Biochemist: What surface does this 63-residue minibinder cover? Its target is a diphthamide synthase domain-containing protein from an unclassified Candidatus Bathyarchaeota archaeon.

Target: MKVAALFSGGKDSTLAARLVEEEGHDLRCLVTMRSGNPDSYMFHTVNVEAAGLQAEAWGKRWVQAWTQGEKERELDDLKAALEGLPVDGVVSGAIASSYQRDRVERVCGELELTHMSPLWGRGREELLRAVLGEGMKVIFTAVAAQGLDESWLGAELDETAVKRLLQLNAEYGVDPCGEGGEYETLVLDAPWFRRKIVVSKAEKTWDGVSGRYVISEAHLHPKA

Starting binder: MSDAERAREREFIKIMRIFLKKLREVEDEFGDIDELDLSDPYPRSMLRRVIYLFQEAAKAKNA

Co-folded model of the target and the binder:
């Protein structure tokens, strides 16, 4: 099946897109929704620069689409972005929340596209282990939950981080995959990337309870 | 008020504003807060973050 992947550049959307490609589907493009509202300016800086680099690193067509960040318009904007793409299906990284999955399902129903959610219903530890097992190099770019402090920003999602996330789930109810917005990630490299992303300039922001790793310079490097 | 008391009050106000913003985001995201599905991990995790902000504000006030 020809598919487009909804692509934030984080671990979940990247893993979901790769899994359907490994199953033999034709991954035609990565679709990134861009926001024009002020709260998304910092997110836009990280997502736009990195998502385009990731698509190039993967060797996939990158499709950008704009939204104003208004809830009632977001589905119409997503529908417009997907309409006319040369695909029969859409891949999303949805894991367990019907709130997130149902939005995509509704748009796909209206466009007569198959919605694929290969991560749906999998265990949180299983998913984190799959990210590590696929050889993905992932960093934390935002944190906003009890037990996640400034030291997480820019750090790699590795075995130590996985163990700590599981511990924070037991202690404070932190979703280990960050599905409730506890953290955000960015994939810098994977075995199926033709090139890797190198961050050359970034800074941390911290307001006492949450923070972001704001990347201002990044570029593609050859892999050995 | 002492300088220390003024600093505690400023920190309380700062965290309380973040808490109120997060409550607004929950309402904007889910609409009718009375009908939230608390078995769903997304609204549940967002509400846990709201609770955390309230606890941090209380610590700042009582420091």
């Amino acid at each position: 099946m020809k598919v487009a992947a909804l692509f934030s550049g984080g671990k979940d959307s990247t893993l979901a897109a790769r899994l359907v490609e490994e199953e033999g589907h034709d991954l035609r493009c990565l679709v990134t929704m861009r926001s024009g509202n002020p709260d998304s300016y910092m997110f836009h800086t990280v997502n736009v620069e990195a998502a385009g680099l990731q698509a190039e690193a993967w060797g996939k067509r990158w499709v950008q689409a704009w939204t104003q960040g208004e809830k009632e318009r977001e589905l119409d904007d997503l529908k417009a972005a997907l309409e006319g793409l040369p695909v029969d299906g859409v891949v999303s990284g949805a894991i367990a929340s019907s709130y997130q999955r149902d939005r995509v399902e509704r748009v796909c129903g209206e466009l007569e596209l198959t919605h694929m959610s290969p991560l749906w219903g999998r265990g949180r530890e299983e998913l984190l282990r799959a990210v590590l097992g696929e050889g993905m190099k992932v960093i934390f770019t935002a944190v906003a939950a009890q037990g996640l402090d400034e030291s997480w920003l820019g750090a790699e999602l590795d075995e130590t981080a996985v163990k700590r996330l599981l511990q924070l789930n037991a202690e404070y109810g932190v979703d280990p995959c960050g599905e409730g917005g506890e953290y955000e990630t960015l994939v810098l490299d994977a075995p199926w990337f033709r090139r890797k992303i190198v961050v050359s300039k970034a800074e941390k922001t911290w307001d006492g309870v949450s923070g972001r790793y704001v990347i201002s310079e990044a570029h593609l490097h050859p892999k050995a | 008020m002492s300088d220390a008391e003024r600093a505690r009050e400023r920190e309380f106000i700062k965290i309380m504003r973040i808490f109120l913003k997060k409550l607004r985001e929950v309402e904007d995201e889910f609409g009718d807060i009375d009908e939230l599905d608390l078995s769903d991990p997304y609204p549940r995790s967002m509400l846990r973050r709201v609770i955390y902000l309230f606890q941090e504000a209380a610590k700042a006030k009582n420091a």

Structural biologist: Two binder helices and their connecting loop cover the target's helix at Tyr99 and its loops around Ala96, Ala144, Gly180 and Val209. Every structure and outcome here is computed, not measured.

Biochemist: With the starting binder as baseline, would Phe30Tyr plus Arg49His be better or worse? Phe30 rests on target Tyr99, while Arg49 hydrogen-bonds to the target backbone at Ala144 and Gly180.

Structural biologist: Neither, by prediction, so the baseline stays. Tyr30 still meets Tyr99, and His49 keeps only the Ala144 contacts, suggesting that arginine's longer reach is dispensable.

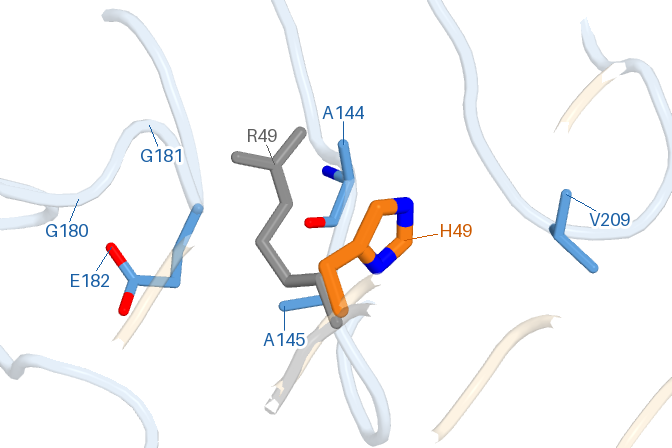
Arg49His, with the old side chain gray, the new one orange and target residues, including Ala144 and Gly180, blue. Here and below, any dashes link polar atoms that lie close in one sampled model; the text goes by what most predictions agree on, which may be fewer bonds.

Biochemist: I need at least the baseline's performance. Does Arg49Asp with Tyr52Asp clear that bar? Tyr52 follows Arg49 along the second helix and lies against target Ala145, Gln146 and Val209.

Structural biologist: No, it is predicted to fall short, and cannot be placed reliably. Short, charged side chains probably suit this alanine and valine patch poorly, though either mutation could be responsible.

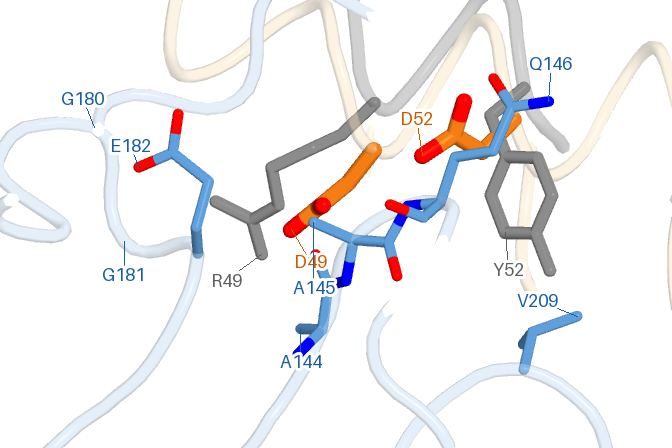
Arg49Asp and Tyr52Asp laid onto the earlier pose, near target Ala144, Ala145 and Val209.

Biochemist: Were the binder to carry Glu35Val and Tyr52Asn, how would it fare? Glu35, in the loop, only grazes target Tyr99, whereas Tyr52 covers the Val209 patch.

Structural biologist: Likely worse than the baseline, with no dependable modelled arrangement. I suspect the lost ring, but this pair does not isolate it.

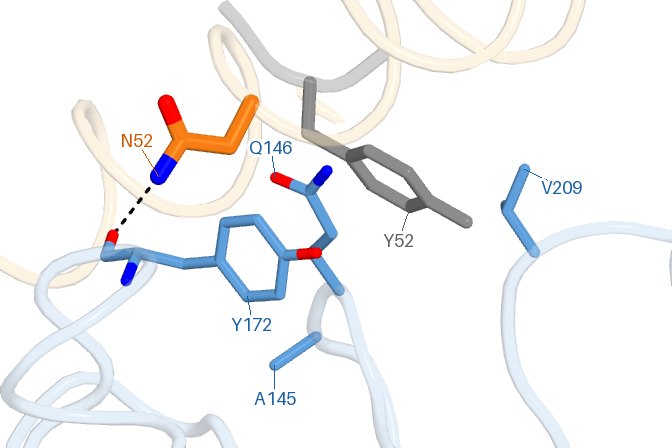
Tyr52Asn beside target Ala145, Gln146, Tyr172 and Val209.

Biochemist: Would Pro41Leu help or hurt? The proline begins the second helix, against target Ala96 and Ser97.

Structural biologist: It is predicted to hurt, and leucine's contacts are uncertain. Proline may both fit this spot compactly and shape the start of the helix.

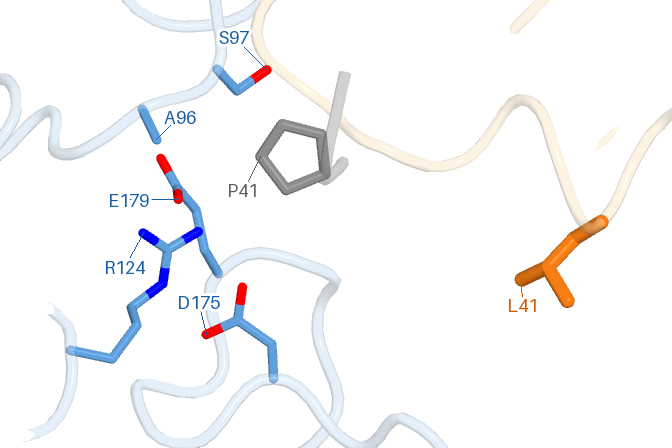
Pro41Leu laid onto the earlier pose, near target Ala96, Ser97 and Glu179.

Biochemist: Does Asp28Ile with Tyr52Gly at least match the baseline? Asp28, on the first helix, just brushes target Lys71; Tyr52 supplies the ring against Val209.

Structural biologist: No, the prediction puts it below, without a trustworthy placement. Glycine removes the ring and may loosen the helix, although Asp28Ile could contribute too.

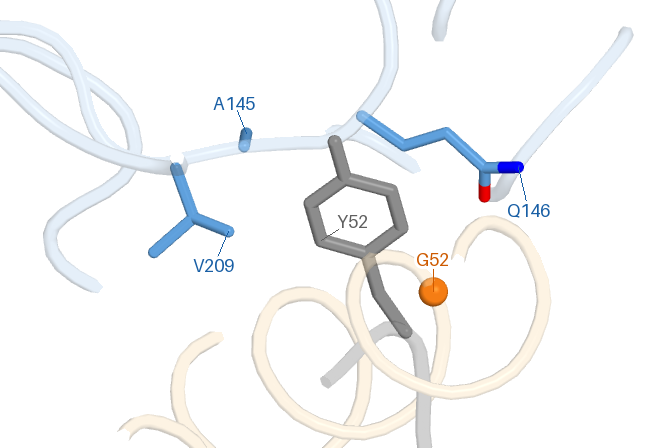
Tyr52Gly beside target Ala145, Gln146 and Val209.

Biochemist: How would Tyr52Ala alone fare, at that same patch?

Structural biologist: Likely worse, and the modelled docking is uncertain. Alanine is comfortable in helices, so this single mutation suggests that the tyrosine's packing itself matters.

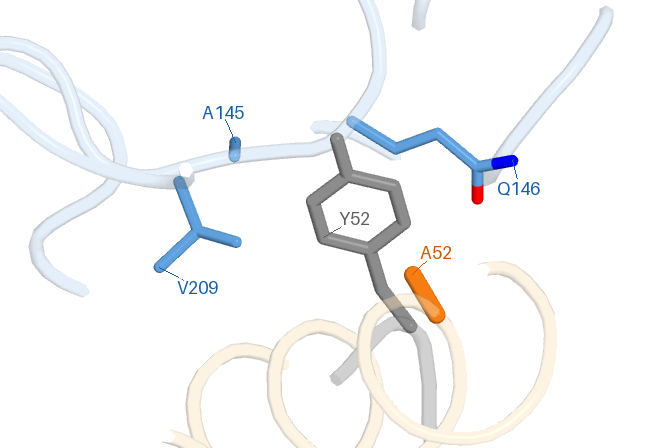
Tyr52Ala beside target Ala145, Gln146 and Val209.

Biochemist: Hypothetically, would Asp40Ser bind better or worse? This loop aspartate hydrogen-bonds to target Ser97 and the backbone of Ser98, and touches Tyr99.

Structural biologist: Worse, in the prediction, with no clear binding geometry. A carboxylate suits the exposed backbone amides where a target helix begins, and serine probably lacks the reach and charge to substitute.

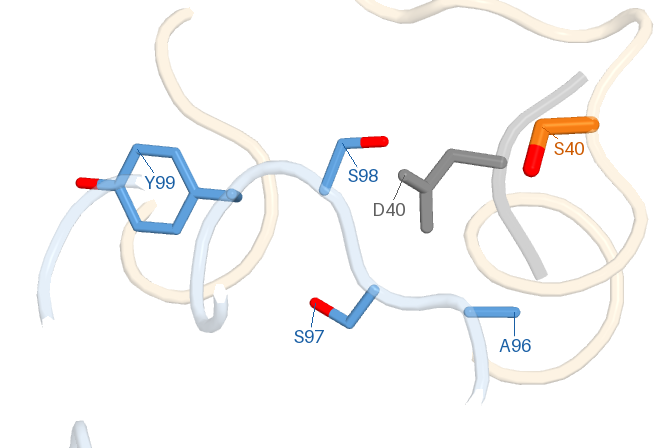
Asp40Ser beside target Ser97, Ser98 and Tyr99.

Biochemist: Does Asp37Met meet the baseline's standard? Asp37, also in the loop, leans on target Tyr99 and hydrogen-bonds to it through its own backbone.

Structural biologist: No, it is expected to fall short, and its contacts are unresolved. Methionine could make the same backbone bond, so perhaps aspartate helps shape the loop.

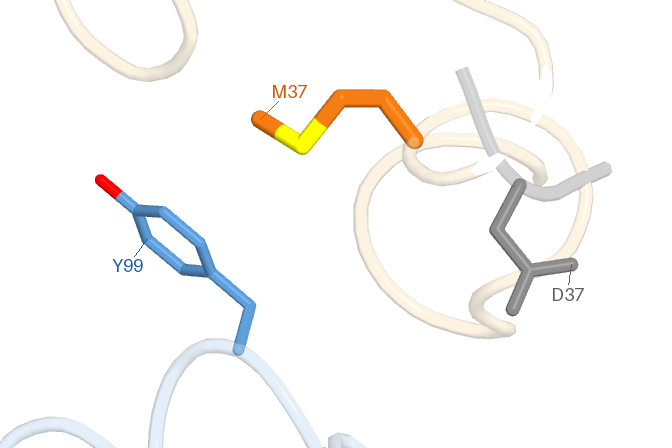
Asp37Met beside target Tyr99.

Biochemist: And were that aspartate against Tyr99 changed by Asp37Phe?

Structural biologist: Likely worse than the baseline. No convincing complex emerges, so nothing supports stacking between the rings. Both replacements suggest that hydrophobic bulk suits this loop position poorly.

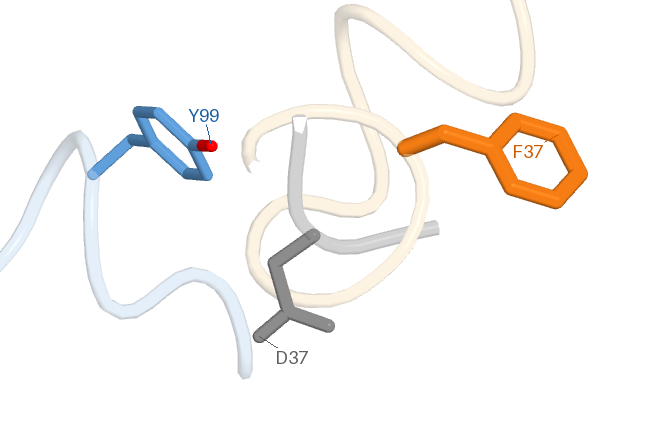
Asp37Phe laid onto the earlier pose, beside target Tyr99.

Biochemist: Would Ile18Ala make the binder better or worse? Ile18 reaches from the first helix to target Asp207 and Val209.

Structural biologist: Neither, as modelled, and it is not kept. Ala18 makes no lasting contact, while binder Lys14 settles against Asp207. The isoleucine's packing seems expendable.

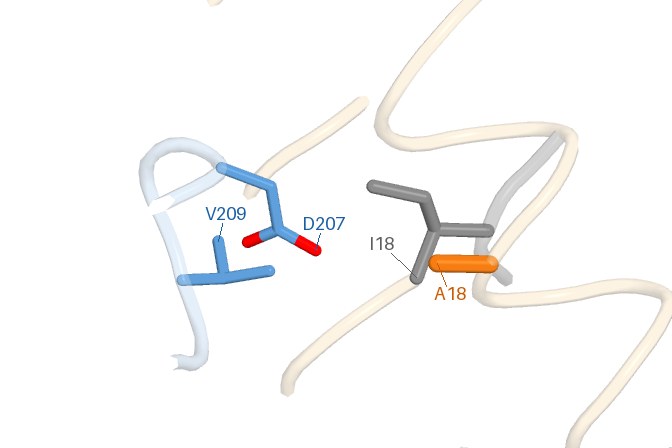
Ile18Ala beside target Asp207 and Val209.

Biochemist: Does Arg49Phe clear the bar? Besides its backbone hydrogen bonds, Arg49 lies along target Ala144, Ala145, Gly181 and Glu182.

Structural biologist: Yes, it is predicted to surpass the baseline, and replaces it. Phe49 gives up the hydrogen bonds and nestles against target Ala144, Ala145 and Val209, while binder Tyr52 loses Ala145. A nonpolar ring probably suits these small hydrophobic side chains better than arginine or the more polar histidine does.

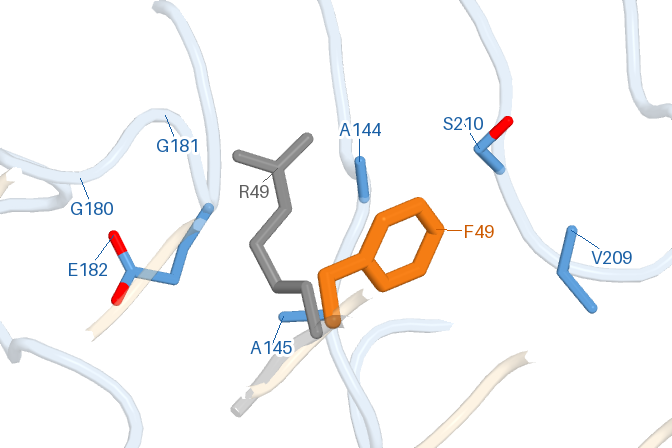
Arg49Phe among target Ala144, Ala145, Gly180, Glu182 and Val209.

Biochemist: How would Pro41Trp fare on this Phe49 baseline? The proline still touches target Ala96 and Ser97.

Structural biologist: Likely worse. Trp41 keeps those partners, hydrogen-bonds to the Ala96 backbone and reaches target Glu179 and Gly180. However, binder Asp40 loses target Ser97, and binder Asp37 loses its bond to Tyr99. The added bulk seems to come at the neighbouring loop's expense.

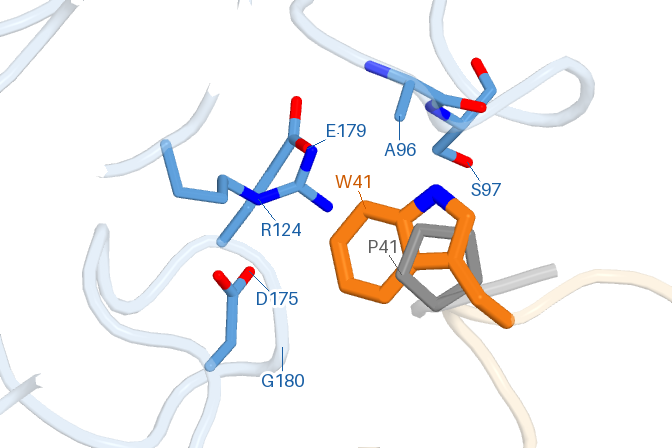
Pro41Trp among target Ala96, Ser97, Glu179 and Gly180.

Biochemist: Would Ser45Asn with Phe49Trp be better or worse? Ser45, on the second helix, touches target Gly180 and hydrogen-bonds to Glu182; Phe49 covers the alanines and Val209.

Structural biologist: Worse, by prediction. Asn45 bonds to target Asp175 instead, and Trp49 keeps phenylalanine's partners, but binder Tyr52 loses Val209 and binder Pro41 loses Ser97. Either larger side chain might be crowding the interface.

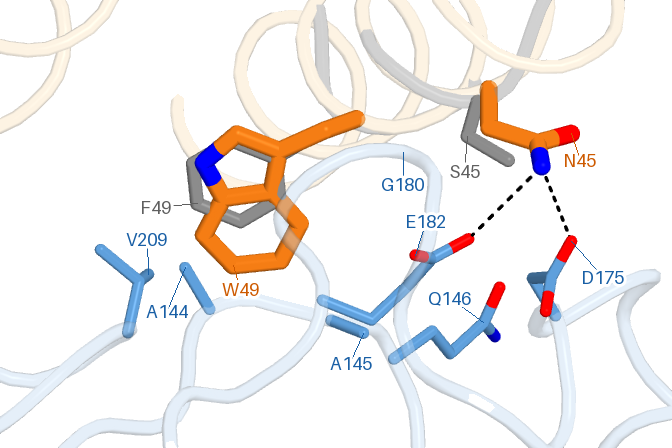
Ser45Asn and Phe49Trp near target Ala144, Ala145, Asp175, Glu182 and Val209.

Biochemist: Is Met46Gln at least as good as the baseline? Met46, on the second helix, scarcely reaches target Gly180.

Structural biologist: Yes, it is predicted to be better, and is carried forward. Gln46 hydrogen-bonds to the Gly180 backbone, plausibly satisfying a polar group that methionine could not. Elsewhere, binder Glu29 trades its salt bridge with target Arg103 for hydrogen bonds to Tyr99, and binder Asp37 loses its Tyr99 bond, so the effect may not be purely local.

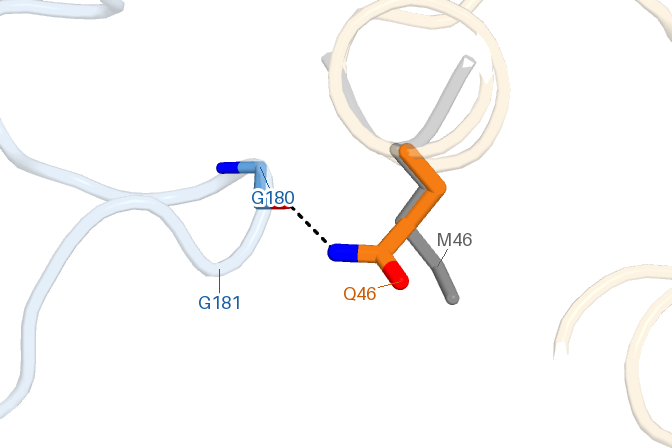
Met46Gln beside target Gly180 and Gly181.

Biochemist: Were the binder to carry Phe30Trp and Asp40Pro, how would it compare? Phe30 meets target Tyr99, and Asp40 now hydrogen-bonds to Ser97 and the backbone of Ser98 and Tyr99.

Structural biologist: Likely far worse, with no credible predicted placement. Proline cannot supply those side-chain bonds and constrains the loop. That would fit the Asp40Ser result, although tryptophan may share the blame.

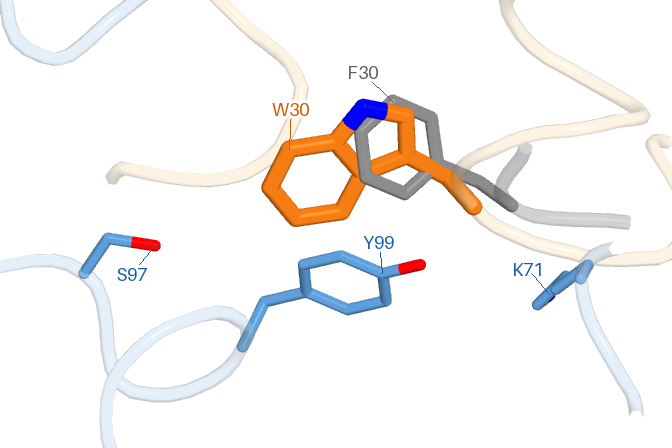
Phe30Trp laid onto the earlier pose, near target Lys71, Ser97 and Tyr99.

Biochemist: Would Ile15Leu with Ser45Gly help or hurt? Ile15, on the first helix, has no consistent target contact, while Ser45 touches target Gly180 and bonds to Glu182.

Structural biologist: The pair is predicted to help, and joins the baseline. Leu15 only skims target Val209, and Gly45 hardly meets Gly180 and Glu182. Binder Pro41 gains target Glu179 and binder Tyr52 regains Ala145, although binder Arg44 approaches the similarly charged target Arg124. Glycine may let the helix sit closer, but neither mutation can be credited alone.

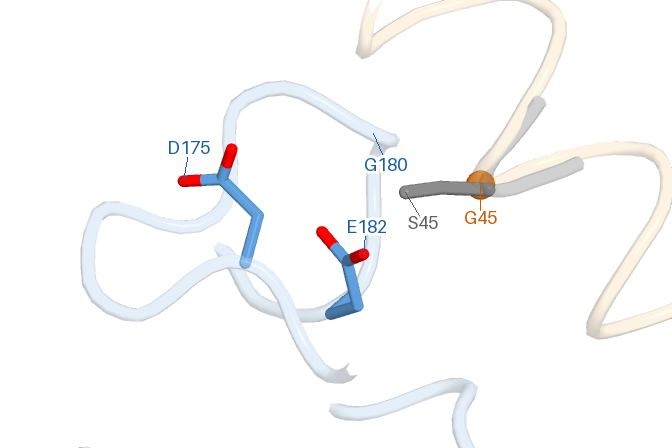
Ser45Gly beside target Asp175, Gly180 and Glu182.

Biochemist: Does Ile18Leu reach this baseline's level? Ile18 still rests on target Asp207 and Val209.

Structural biologist: Yes, it matches it in the prediction, so the baseline stays. Leu18 keeps only Asp207, while binder Phe49 picks up a Val209 contact. As with alanine, the position appears tolerant.

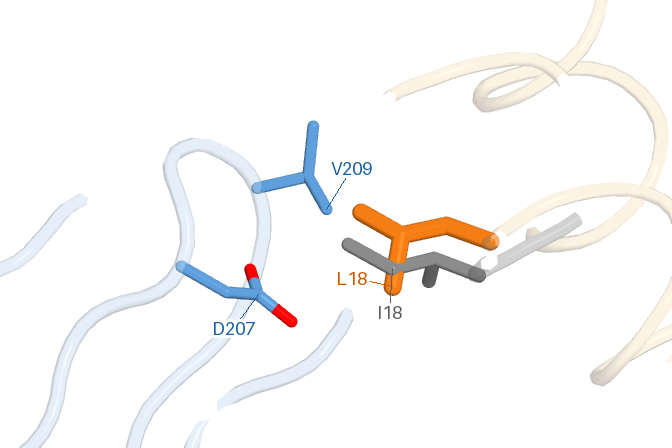
Ile18Leu beside target Asp207 and Val209.

Biochemist: How would a candidate with Phe30Trp and Tyr42Asp fare? Both original rings touch target Tyr99, and Tyr42, early in the second helix, also meets Gln100 and Gly180.

Structural biologist: Likely worse than the baseline. Trp30 stays on Tyr99, while Asp42 hydrogen-bonds to Gln100 but loses the tyrosine's packing. New bonds from binder Gln46 and Arg48 to the target backbone apparently do not compensate. The missing ring is a plausible cause, though Phe30Trp is never seen alone.

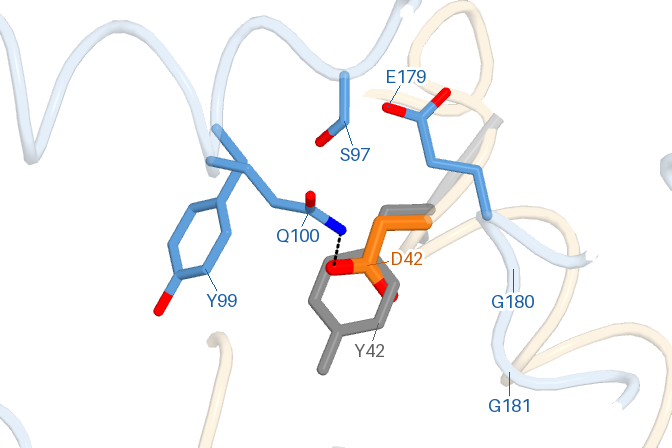
Tyr42Asp among target Tyr99, Gln100 and Gly180.

Biochemist: Which candidate comes out best overall?

Structural biologist: The one carrying Ile15Leu, Ser45Gly, Met46Gln and Arg49Phe. It is predicted to be far better than the start, with a confidently modelled interface.

Its sequence: MSDAERAREREFIKLMRIFLKKLREVEDEFGDIDELDLSDPYPRGQLRFVIYLFQEAAKAKNA

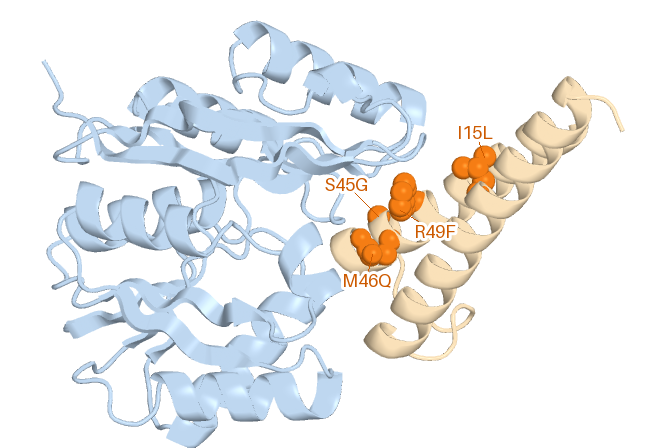
The whole final complex, with the target pale blue, the binder pale orange and the side chains that differ from the start as orange spheres.

Biochemist: So what does this target want from a binder?

Structural biologist: The predictions favor rings over the target's Ala144, Ala145 and Val209 patch, supplied by binder Phe49 and Tyr52. Around target Ala96 to Gln100, they favor binder Asp40 for hydrogen bonding, compact Pro41, Asp37 in the loop and probably the Tyr42 ring. Facing the target's Gly180 loop, they favor a hydrogen-bonding glutamine at binder position 46 and, at least alongside Leu15, glycine at 45. Binder position 18 accepts alanine or leucine.

They argue against stripping the ring from 52, replacing Asp40, or adding hydrophobic bulk at 37 or 41, and against enlarging 45 and 49 together. Extra contacts from a bigger side chain seem a poor trade when its neighbours lose theirs.